# Redesigning a minibinder against a PqqD family protein

The target was a PqqD family protein from Pseudomonadota.

Target sequence: MDGFMNAVTRFHRPRWVIARVIDDKTVLYQADSGEVFYLEGTAVAMWRWIAERDDFTMDDLAQAMSAAFAGDPDQMRAEIKTFIDDLVEQSLLHIGEAAACR

Starting binder: MIIEMTLEELFEIWDATENVAELVKMVIEIHNQPAEEAREILEKLREEIREIARRGVSRREAEFIDFLEEIAEAILERKEEEEEEEQ

Here is the predicted structure of the unmutated complex.
Amino acid sequence: MDGFMNAVTRFHRPRWVIARVIDDKTVLYQADSGEVFYLEGTAVAMWRWIAERDDFTMDDLAQAMSAAFAGDPDQMRAEIKTFIDDLVEQSLLHIGEAAACR
Amino acid sequence: MIIEMTLEELFEIWDATENVAELVKMVIEIHNQPAEEAREILEKLREEIREIARRGVSRREAEFIDFLEEIAEAILERKEEEEEEEQ
């Protein structure tokens, strides 16, 4: 999935993902799979931003993170893409309707 | 970075007490049972939580217990929706 090329691709959190900050850690539980996920580093900031909204595009997240990170924009985008791909693979995000998807 | 683990592994990392261990087993059982049985186990889970609270809990224990209860409720809600959609 090329997030850069899919400007209409929207991501959203499934209802079955429970998130909690416990003892200064960010933990996700996927109620469908029964798996637990532990977030560290920049992933914590990215998930916090994601959690504040109903859906988003990869560009939305990239804009939000560009103010927080000084560095190579292309490398930052690649890291964001990797993070999003990981979340989708683990069903911690779902891909929404890209167009007239039925 | 995302690190995948099991609920049991999370319990071990949080250094949760023996009080919480049985709750973790109940949440795992709720996940493995159909909605009707899972609902009964959730009620037992809630009773156990109230009993643990009477004995006193640390802030760390309370936070983890809260997470477990929220998880258990989400699992049951998912199972109930799935069963209704298949009717």
């Amino acid at each position: 999935m090329d997030g850069f090329m899919n400007a209409v691709t929207r991501f959203h959190r499934p209802r079955w993902v429970i998130a909690r900050v416990i003892d200064d850690k960010t933990v996700l539980y996927q109620a469908d799979s029964g798996e637990v996920f532990y977030l560290e580093g920049t992933a914590v900031a990215m998930w916090r931003w994601i959690a504040e909204r109903d859906d988003f595009t990869m560009d939305d997240l990239a804009q939000a993170m560009s103010a927080a990170f000084a560095g190579d924009p292309d490398q930052m985008r690649a890291e964001i893409k990797t993070f999003i791909d990981d979340l989708v693979e683990q069903s911690l995000l779902h891909i929404g309707e890209a167009a007239a998807c039925r | 970075m995302i690190i995948e683990m099991t609920l049991e592994e999370l319990f071990e990392i949080w250094d949760a007490t023996e009080n919480v261990a049985e709750l973790v087993k109940m949440v795992i059982e709720i996940h493995n049972q159909p909605a009707e049985e899972a609902r009964e186990i959730l009620e037992k889970l809630r009773e156990e939580i109230r009993e643990i609270a009477r004995r006193g809990v640390s802030r760390r224990e309370a936070e983890f217990i809260d997470f477990l209860e929220e998880i258990a409720e989400a699992i049951l809600e998912r199972k109930e929706e799935e069963e209704e959609e298949e009717q």

All structures and binding outcomes here came from computational predictions, not from measurements.

## 1. I2M, I3E, L10A and F67W

Binder I2 lay against target F37, L39, F83, D86 and L87, and binder I3 against target Y38. Binder L10 touched target V27 and V36, while binder F67 nestled among target I18, R20, V27 and Y29. The predicted binding outlook for this candidate was negative, so the starting design remained the running best.

M2 traded target F83 and L87 for L92. E3 kept its backbone hydrogen bond to target Y38 but put a negative charge near E40, and A10 lost target V27. Repulsion and thinner packing may have outweighed W67's new hydrogen bond to the target's I18 backbone.

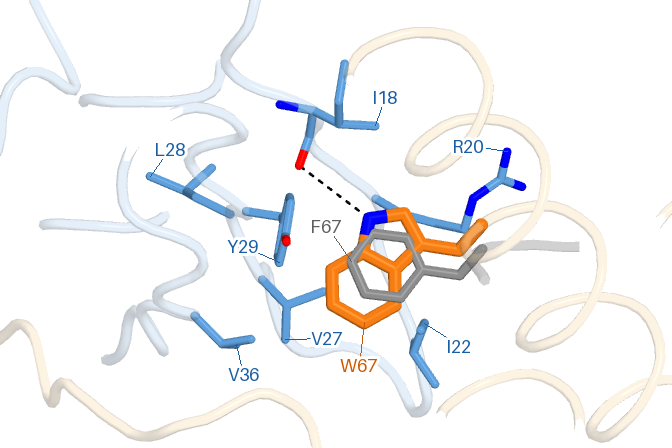
F67W, with the old side chain in gray, the new one in orange, and target residues including I18, R20, V27 and Y29 in blue. The close-ups each come from a single predicted structure, whose polar contacts are dashed; the discussion ignores those that don't recur across predictions.

## 2. L7E, E63V and I71L

Binder L7 rested on target V36, binder E63 grazed target R20, and binder I71 leaned on target Y29. For this variant, predicted affinity fell sharply relative to the running best.

No reliable bound arrangement emerged, so contacts could not explain the loss. One possibility was that L7E put a charge where a hydrophobic side chain belonged.

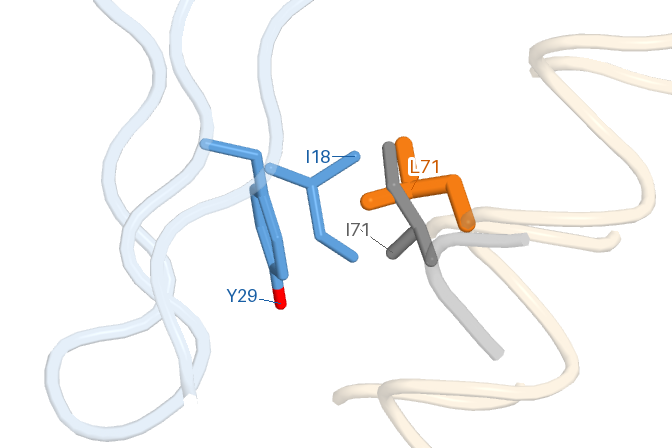
I71L beside target I18 and Y29.

## 3. E4R, H31R and R78K

Binder E4 touched target F37 and sat near the similarly charged E35. Binder H31 hydrogen-bonded to the target backbone at A31 and D32, and binder R78 lay on target W16 while forming a salt bridge with D32. In predicted binding, these mutations made the candidate superior to the running best, and all three were kept.

R4 formed a salt bridge with target E35. R31 added hydrogen bonds to target Y29 and the S33 backbone, and K78 preserved the bridge to target D32. Relieved repulsion and richer hydrogen bonding may both have helped.

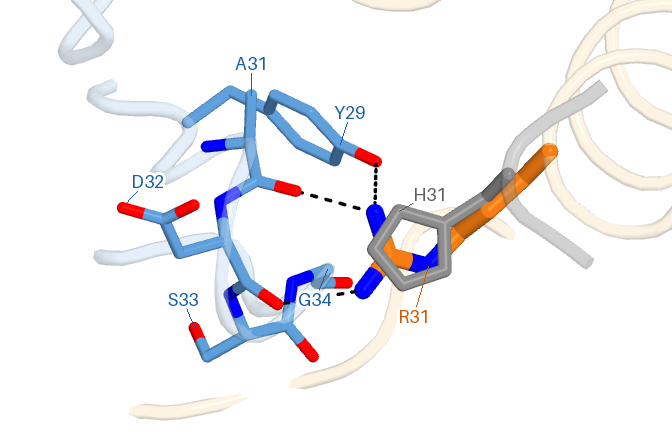
H31R with target Y29, A31, D32, S33 and G34.

## 4. M1K, F67V and E77K

Binder M1 paired with the target's E40 backbone and touched its A43 and M46. Binder F67 contacted target I18, R20, I22, V27 and Y29, and binder E77 formed a salt bridge with target R15. Given these mutations, the candidate was expected to fall far short of the running best in binding.

K1 kept only the backbone pairing, V67 reached only target R20 and I22, and K77 lost the bridge. Binder R31 also shed hydrogen bonds. Valine was probably too small to replace the ring, and lysine was a poor partner for the target's arginine.

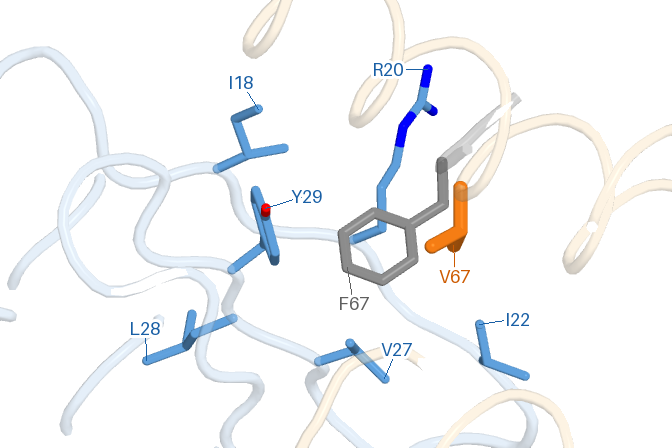
F67V among target I18, R20, I22, V27 and Y29.

## 5. I2M, E9Q, R31Q and F67W

Binder I2 occupied the target's F37 and L39 patch, and binder E9 had no lasting contact. Binder R31 hydrogen-bonded to target Y29 and the A31–S33 loop, while binder F67 sat among target I18, V27 and their neighbors. The sequence containing these mutations was predicted to bind about as tightly as the running best, and was not adopted.

M2 swapped target L87 for L92, Q9 stayed uninvolved, and Q31 kept only the bond to target Y29. W67 added target L28, V36 and a hydrogen bond to the I18 backbone, perhaps offsetting the lost grip on the loop.

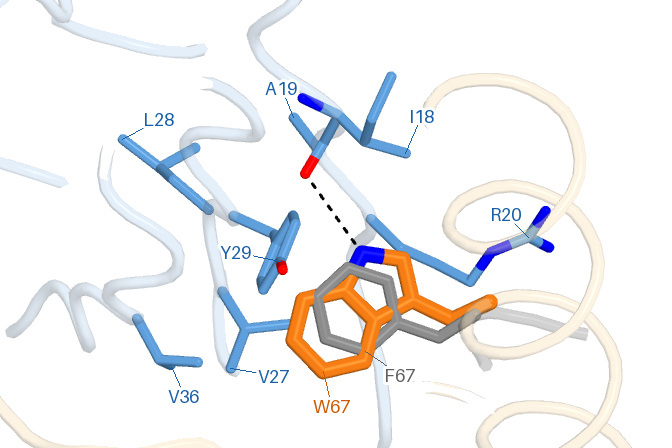
F67W with target I18, R20, V27, L28, Y29 and V36.

## 6. R4A and E63L

Binder R4 bridged to target E35 and touched F37. Binder E63 met target I22 and hydrogen-bonded to the D23 backbone. The computed binding outlook was neutral, and the running best stayed.

A4 still touched target F37 and L63 still met target I22, but their polar contacts vanished, as did binder M1's backbone pairing. This suggested that the salt bridge at position 4 was dispensable.

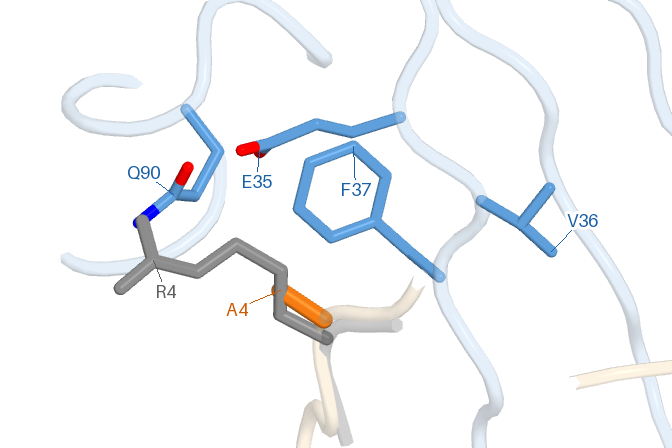
R4A near target E35 and F37.

## 7. E63Y, E70T, I71F and K78L

Binder E63 contacted target I22 and D23, and binder I71 touched target Y29. Binder E70 and K78 formed salt bridges with target R20 and D32, respectively. Modelled affinity for this variant dropped far below that of the running best.

Y63 had no lasting contact, T70 and L78 gave up the bridges, and binder R31 lost hydrogen bonds. F71 gained target I18, but extra hydrophobic contact apparently could not replace the charge pairing.

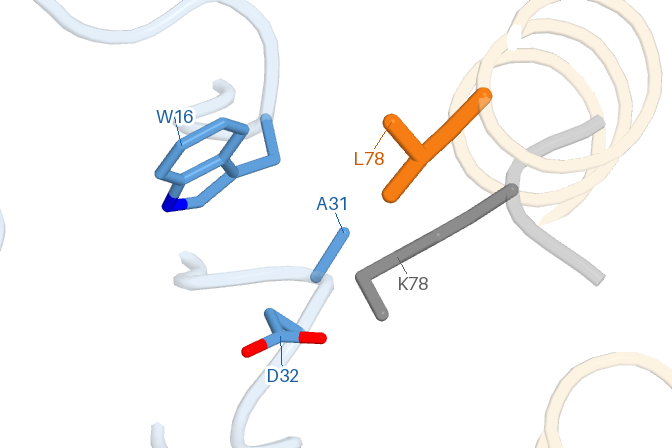
K78L beside target W16, A31 and D32.

## 8. L10F, R31Y and F67L

Binder L10 touched target V36, binder R31 held the target's A31–S33 loop, and binder F67 spanned target I18 and Y29. In computed binding, these mutations left the candidate greatly inferior to the running best.

F10 gained target V27 and Y38, but Y31 merely brushed target Y29, and L67 lost target I18 and Y29. Releasing the loop and underfilling the phenylalanine's site were both plausible causes.

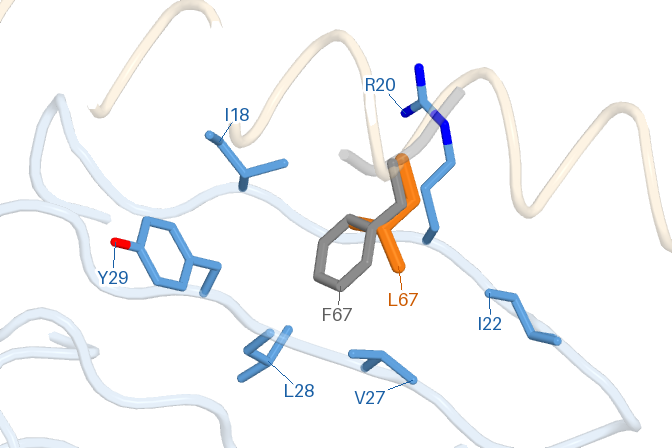
F67L among target I18, R20, I22, V27 and Y29.

## 9. R60G and F67L

Binder R60 formed a salt bridge with target D23, and binder F67 covered the patch around target V27. With this pair, the variant was expected to bind much more weakly than the running best.

G60 lost the bridge, and L67 again missed target I18 and Y29. The repeat cast suspicion on the smaller side chain at 67, although glycine could also have destabilized the binder's helix.

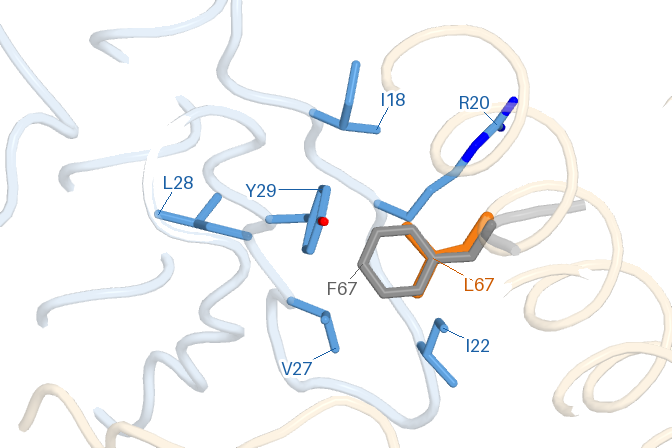
F67L with target I18, R20, V27, L28 and Y29.

## 10. A74E and E81K

Binder A74 sat against target W16 and I18. Binder E81 touched target W16 and bridged to R15. The sequence carrying both mutations was predicted to bind more loosely than the running best.

E74 lost target W16, and K81 brought a positive charge near target R15. The likely costs were repulsion and a larger, charged residue in a hydrophobic spot.

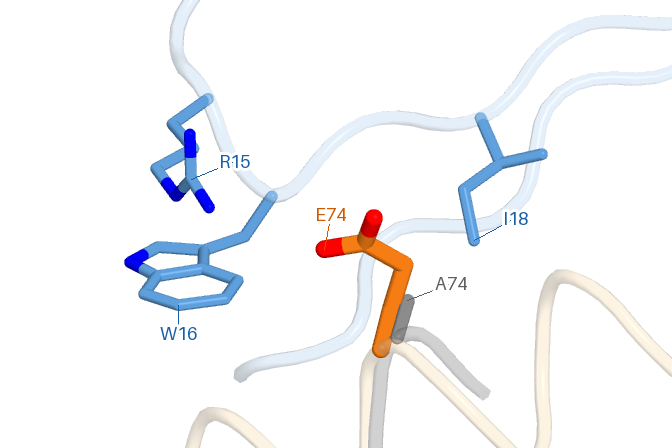
A74E near target R15, W16 and I18.

## 11. R4K and R60A

Binder R4 and R60 formed salt bridges with target E35 and D23, respectively. The predicted binding outlook was neutral, so neither mutation was kept.

K4 reproduced arginine's contacts, while A60 lost its bridge and only skimmed target I22. That bridge seemed to matter little, pointing to F67L or glycine's flexibility as the trouble in candidate 9.

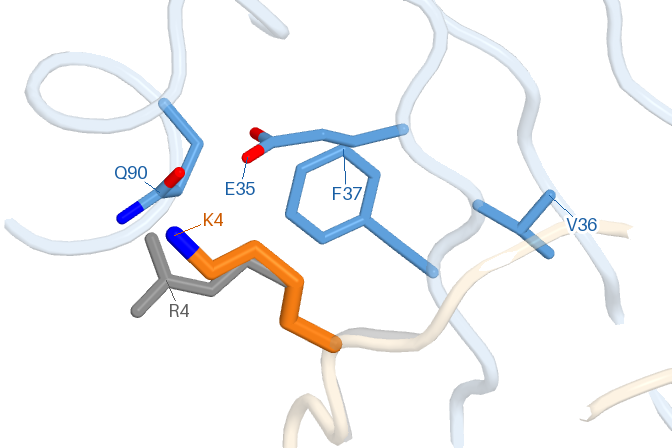
R4K beside target E35 and F37.

## 12. M1S and I75L

Binder M1 paired with the target's E40 backbone and touched its A43 and M46, while binder I75 rested on target Y29. For binding, the mutations were predicted to make the candidate superior to the running best, which it replaced.

S1 kept only the backbone hydrogen bond, and L75 reached target A31 as well as Y29. Binder R31 lost its bond to target Y29. Leucine may have fitted better beside the loop, but the contacts did not clearly explain the gain.

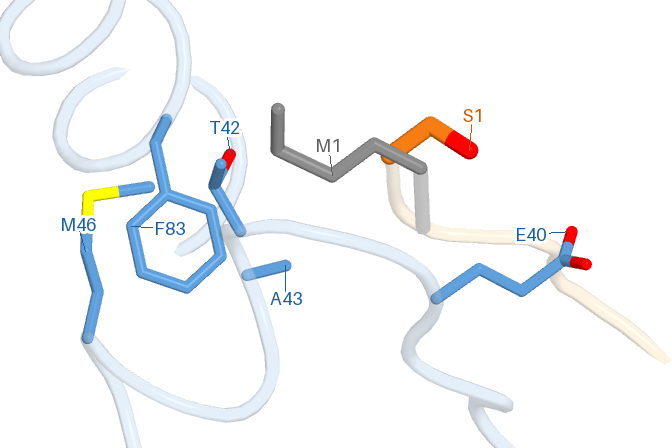
M1S with target E40, A43 and M46.

## 13. R60K and E63D

Binder R60 bridged to target D23. Binder E63 touched target I22 and hydrogen-bonded to the D23 backbone, close to that residue's negative charge. Given these mutations, the variant was expected to equal the running best in binding, and was set aside.

K60 preserved the bridge. D63 kept target I22 but shed both the hydrogen bond and the repulsion, changes that may have cancelled out.

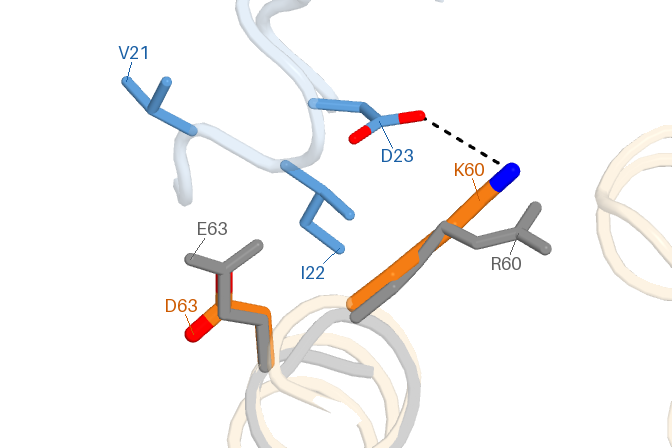
E63D and R60K near target V21, I22 and D23.

## 14. I3L, D66E and L75F

Binder I3 paired with target Y38, binder D66 grazed target R20, and binder L75 touched target Y29 and A31. The sequence containing these mutations was computed to bind far more loosely than the running best.

Each new residue kept its predecessor's partners. However, binder R31 lost its hydrogen bonds to target A31 and D32. The bulkier F75 may have disturbed that loop, though its effect was not isolated.

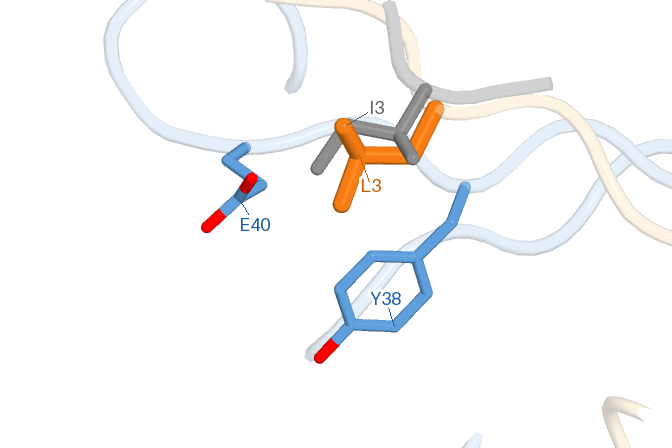
I3L beside target Y38 and E40.

## 15. I2Q, E63Q, E70Q and L75A

Binder I2 nestled against target F37, L39, F83 and L87, and binder E63 met target I22 and D23. Binder E70 bridged to target R20, and binder L75 touched target Y29 and A31. The modelled binding outlook was negative, leaving the running best in place.

Q2 made only glancing contacts, and A75 made no lasting ones. Q63 kept its partners, while Q70 replaced the salt bridge with a hydrogen bond. Lost hydrophobic packing and charge pairing probably shared the blame.

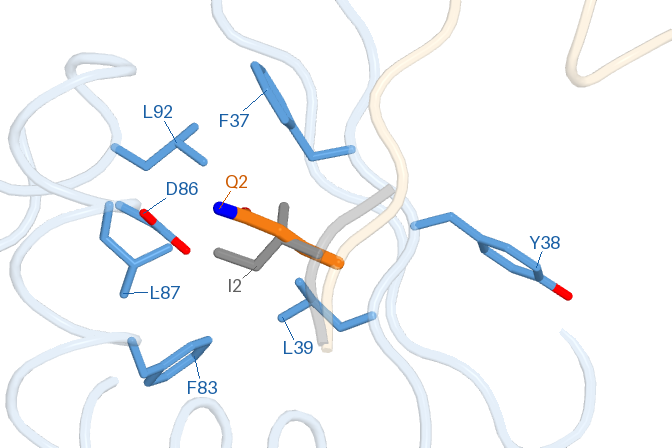
I2Q among target F37, L39, F83 and L87.

## 16. I13K, W14V, E63D and E70D

Binder I13 had no lasting contact, whereas binder W14 touched target I22, D23 and Y38. Binder E63 sat by target I22 and D23, and binder E70 touched target I18 and bridged to R20. Predicted affinity rose, and this variant became the running best.

K13 now lay against target Y38, while V14 only brushed target I22. D63 avoided the repulsion from target D23, D70 kept the bridge, and binder D66 settled against target R20. The shorter acids may have suited this surface, but no single mutation could be credited.

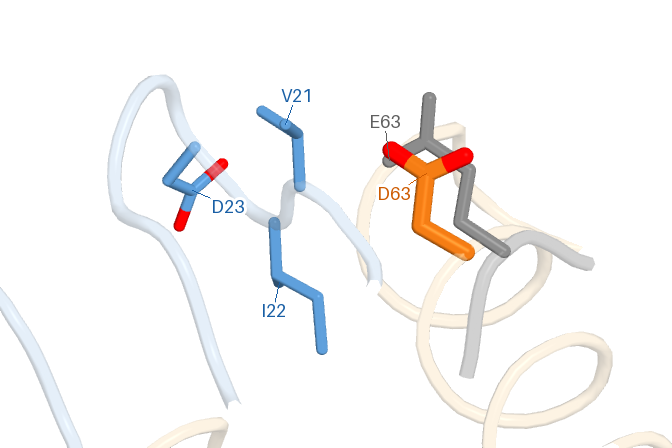
E63D with target V21, I22 and D23.

## 17. I2M, R50E and R60K

Binder I2 contacted target F37, L39, F83 and L87. Binder R50 had no regular partner, and binder R60 bridged to target D23. In predicted binding, the candidate was on par with the running best, which stayed.

M2 exchanged target F83 and L87 for D86 and L92, E50 remained uninvolved, and K60 kept the bridge. Preserving the chemistry at both contact positions likely explained the tie.

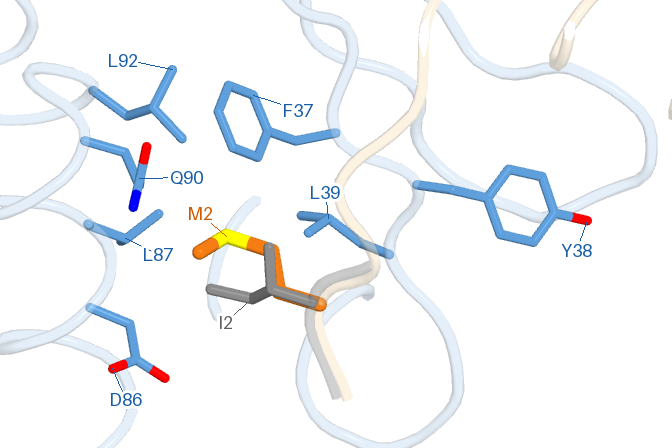
I2M with target F37, L39, D86, L87 and L92.

## The overall best design

Candidate 16 was the overall best, with far better predicted binding than the start. It carried M1S, E4R, I13K, W14V, H31R, E63D, E70D, I75L and R78K.

Final binder: SIIRMTLEELFEKVDATENVAELVKMVIEIRNQPAEEAREILEKLREEIREIARRGVSRREADFIDFLEDIAEALLEKKEEEEEEEQ

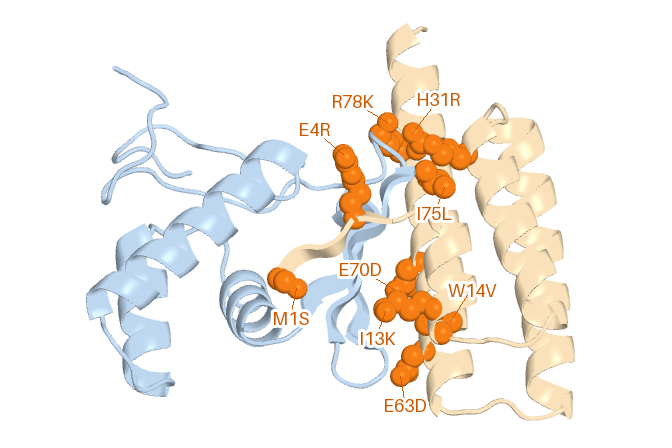
The final complex, with the target in pale blue, the binder in pale orange, and side chains that differ from the start as orange spheres.

## What this target wants from a binder

The predictions favored a binder strand whose positions 1, 3 and 5 paired with the target backbone at E40, Y38 and V36. Hydrophobic side chains at binder positions 2, 3, 5, 7 and 10 covered the neighboring surface, with isoleucine or methionine acceptable at 2. Position 4 accepted arginine, lysine or alanine, all of which avoided repelling target E35.

They also favored a large aromatic at binder position 67, reaching target I18, V27 and Y29. Every candidate with valine or leucine there fared far worse, although each carried other mutations. The best design used arginine at 31 to hold the target's A31–D32 backbone, with isoleucine at 71, alanine at 74 and leucine at 75.

Around this core, the favored charges complemented the target: binder acids at 66 and 70 for target R20, acids at 77 and 81 for target R15, and a basic residue at 78 for target D32. Binder positions 60 and 63 were more forgiving. The changes to avoid, as far as grouped mutations could show, were shrinking 67, reversing the charges facing target R15, removing those at 70 and 78, and putting acids into hydrophobic contacts at 3, 7 or 74.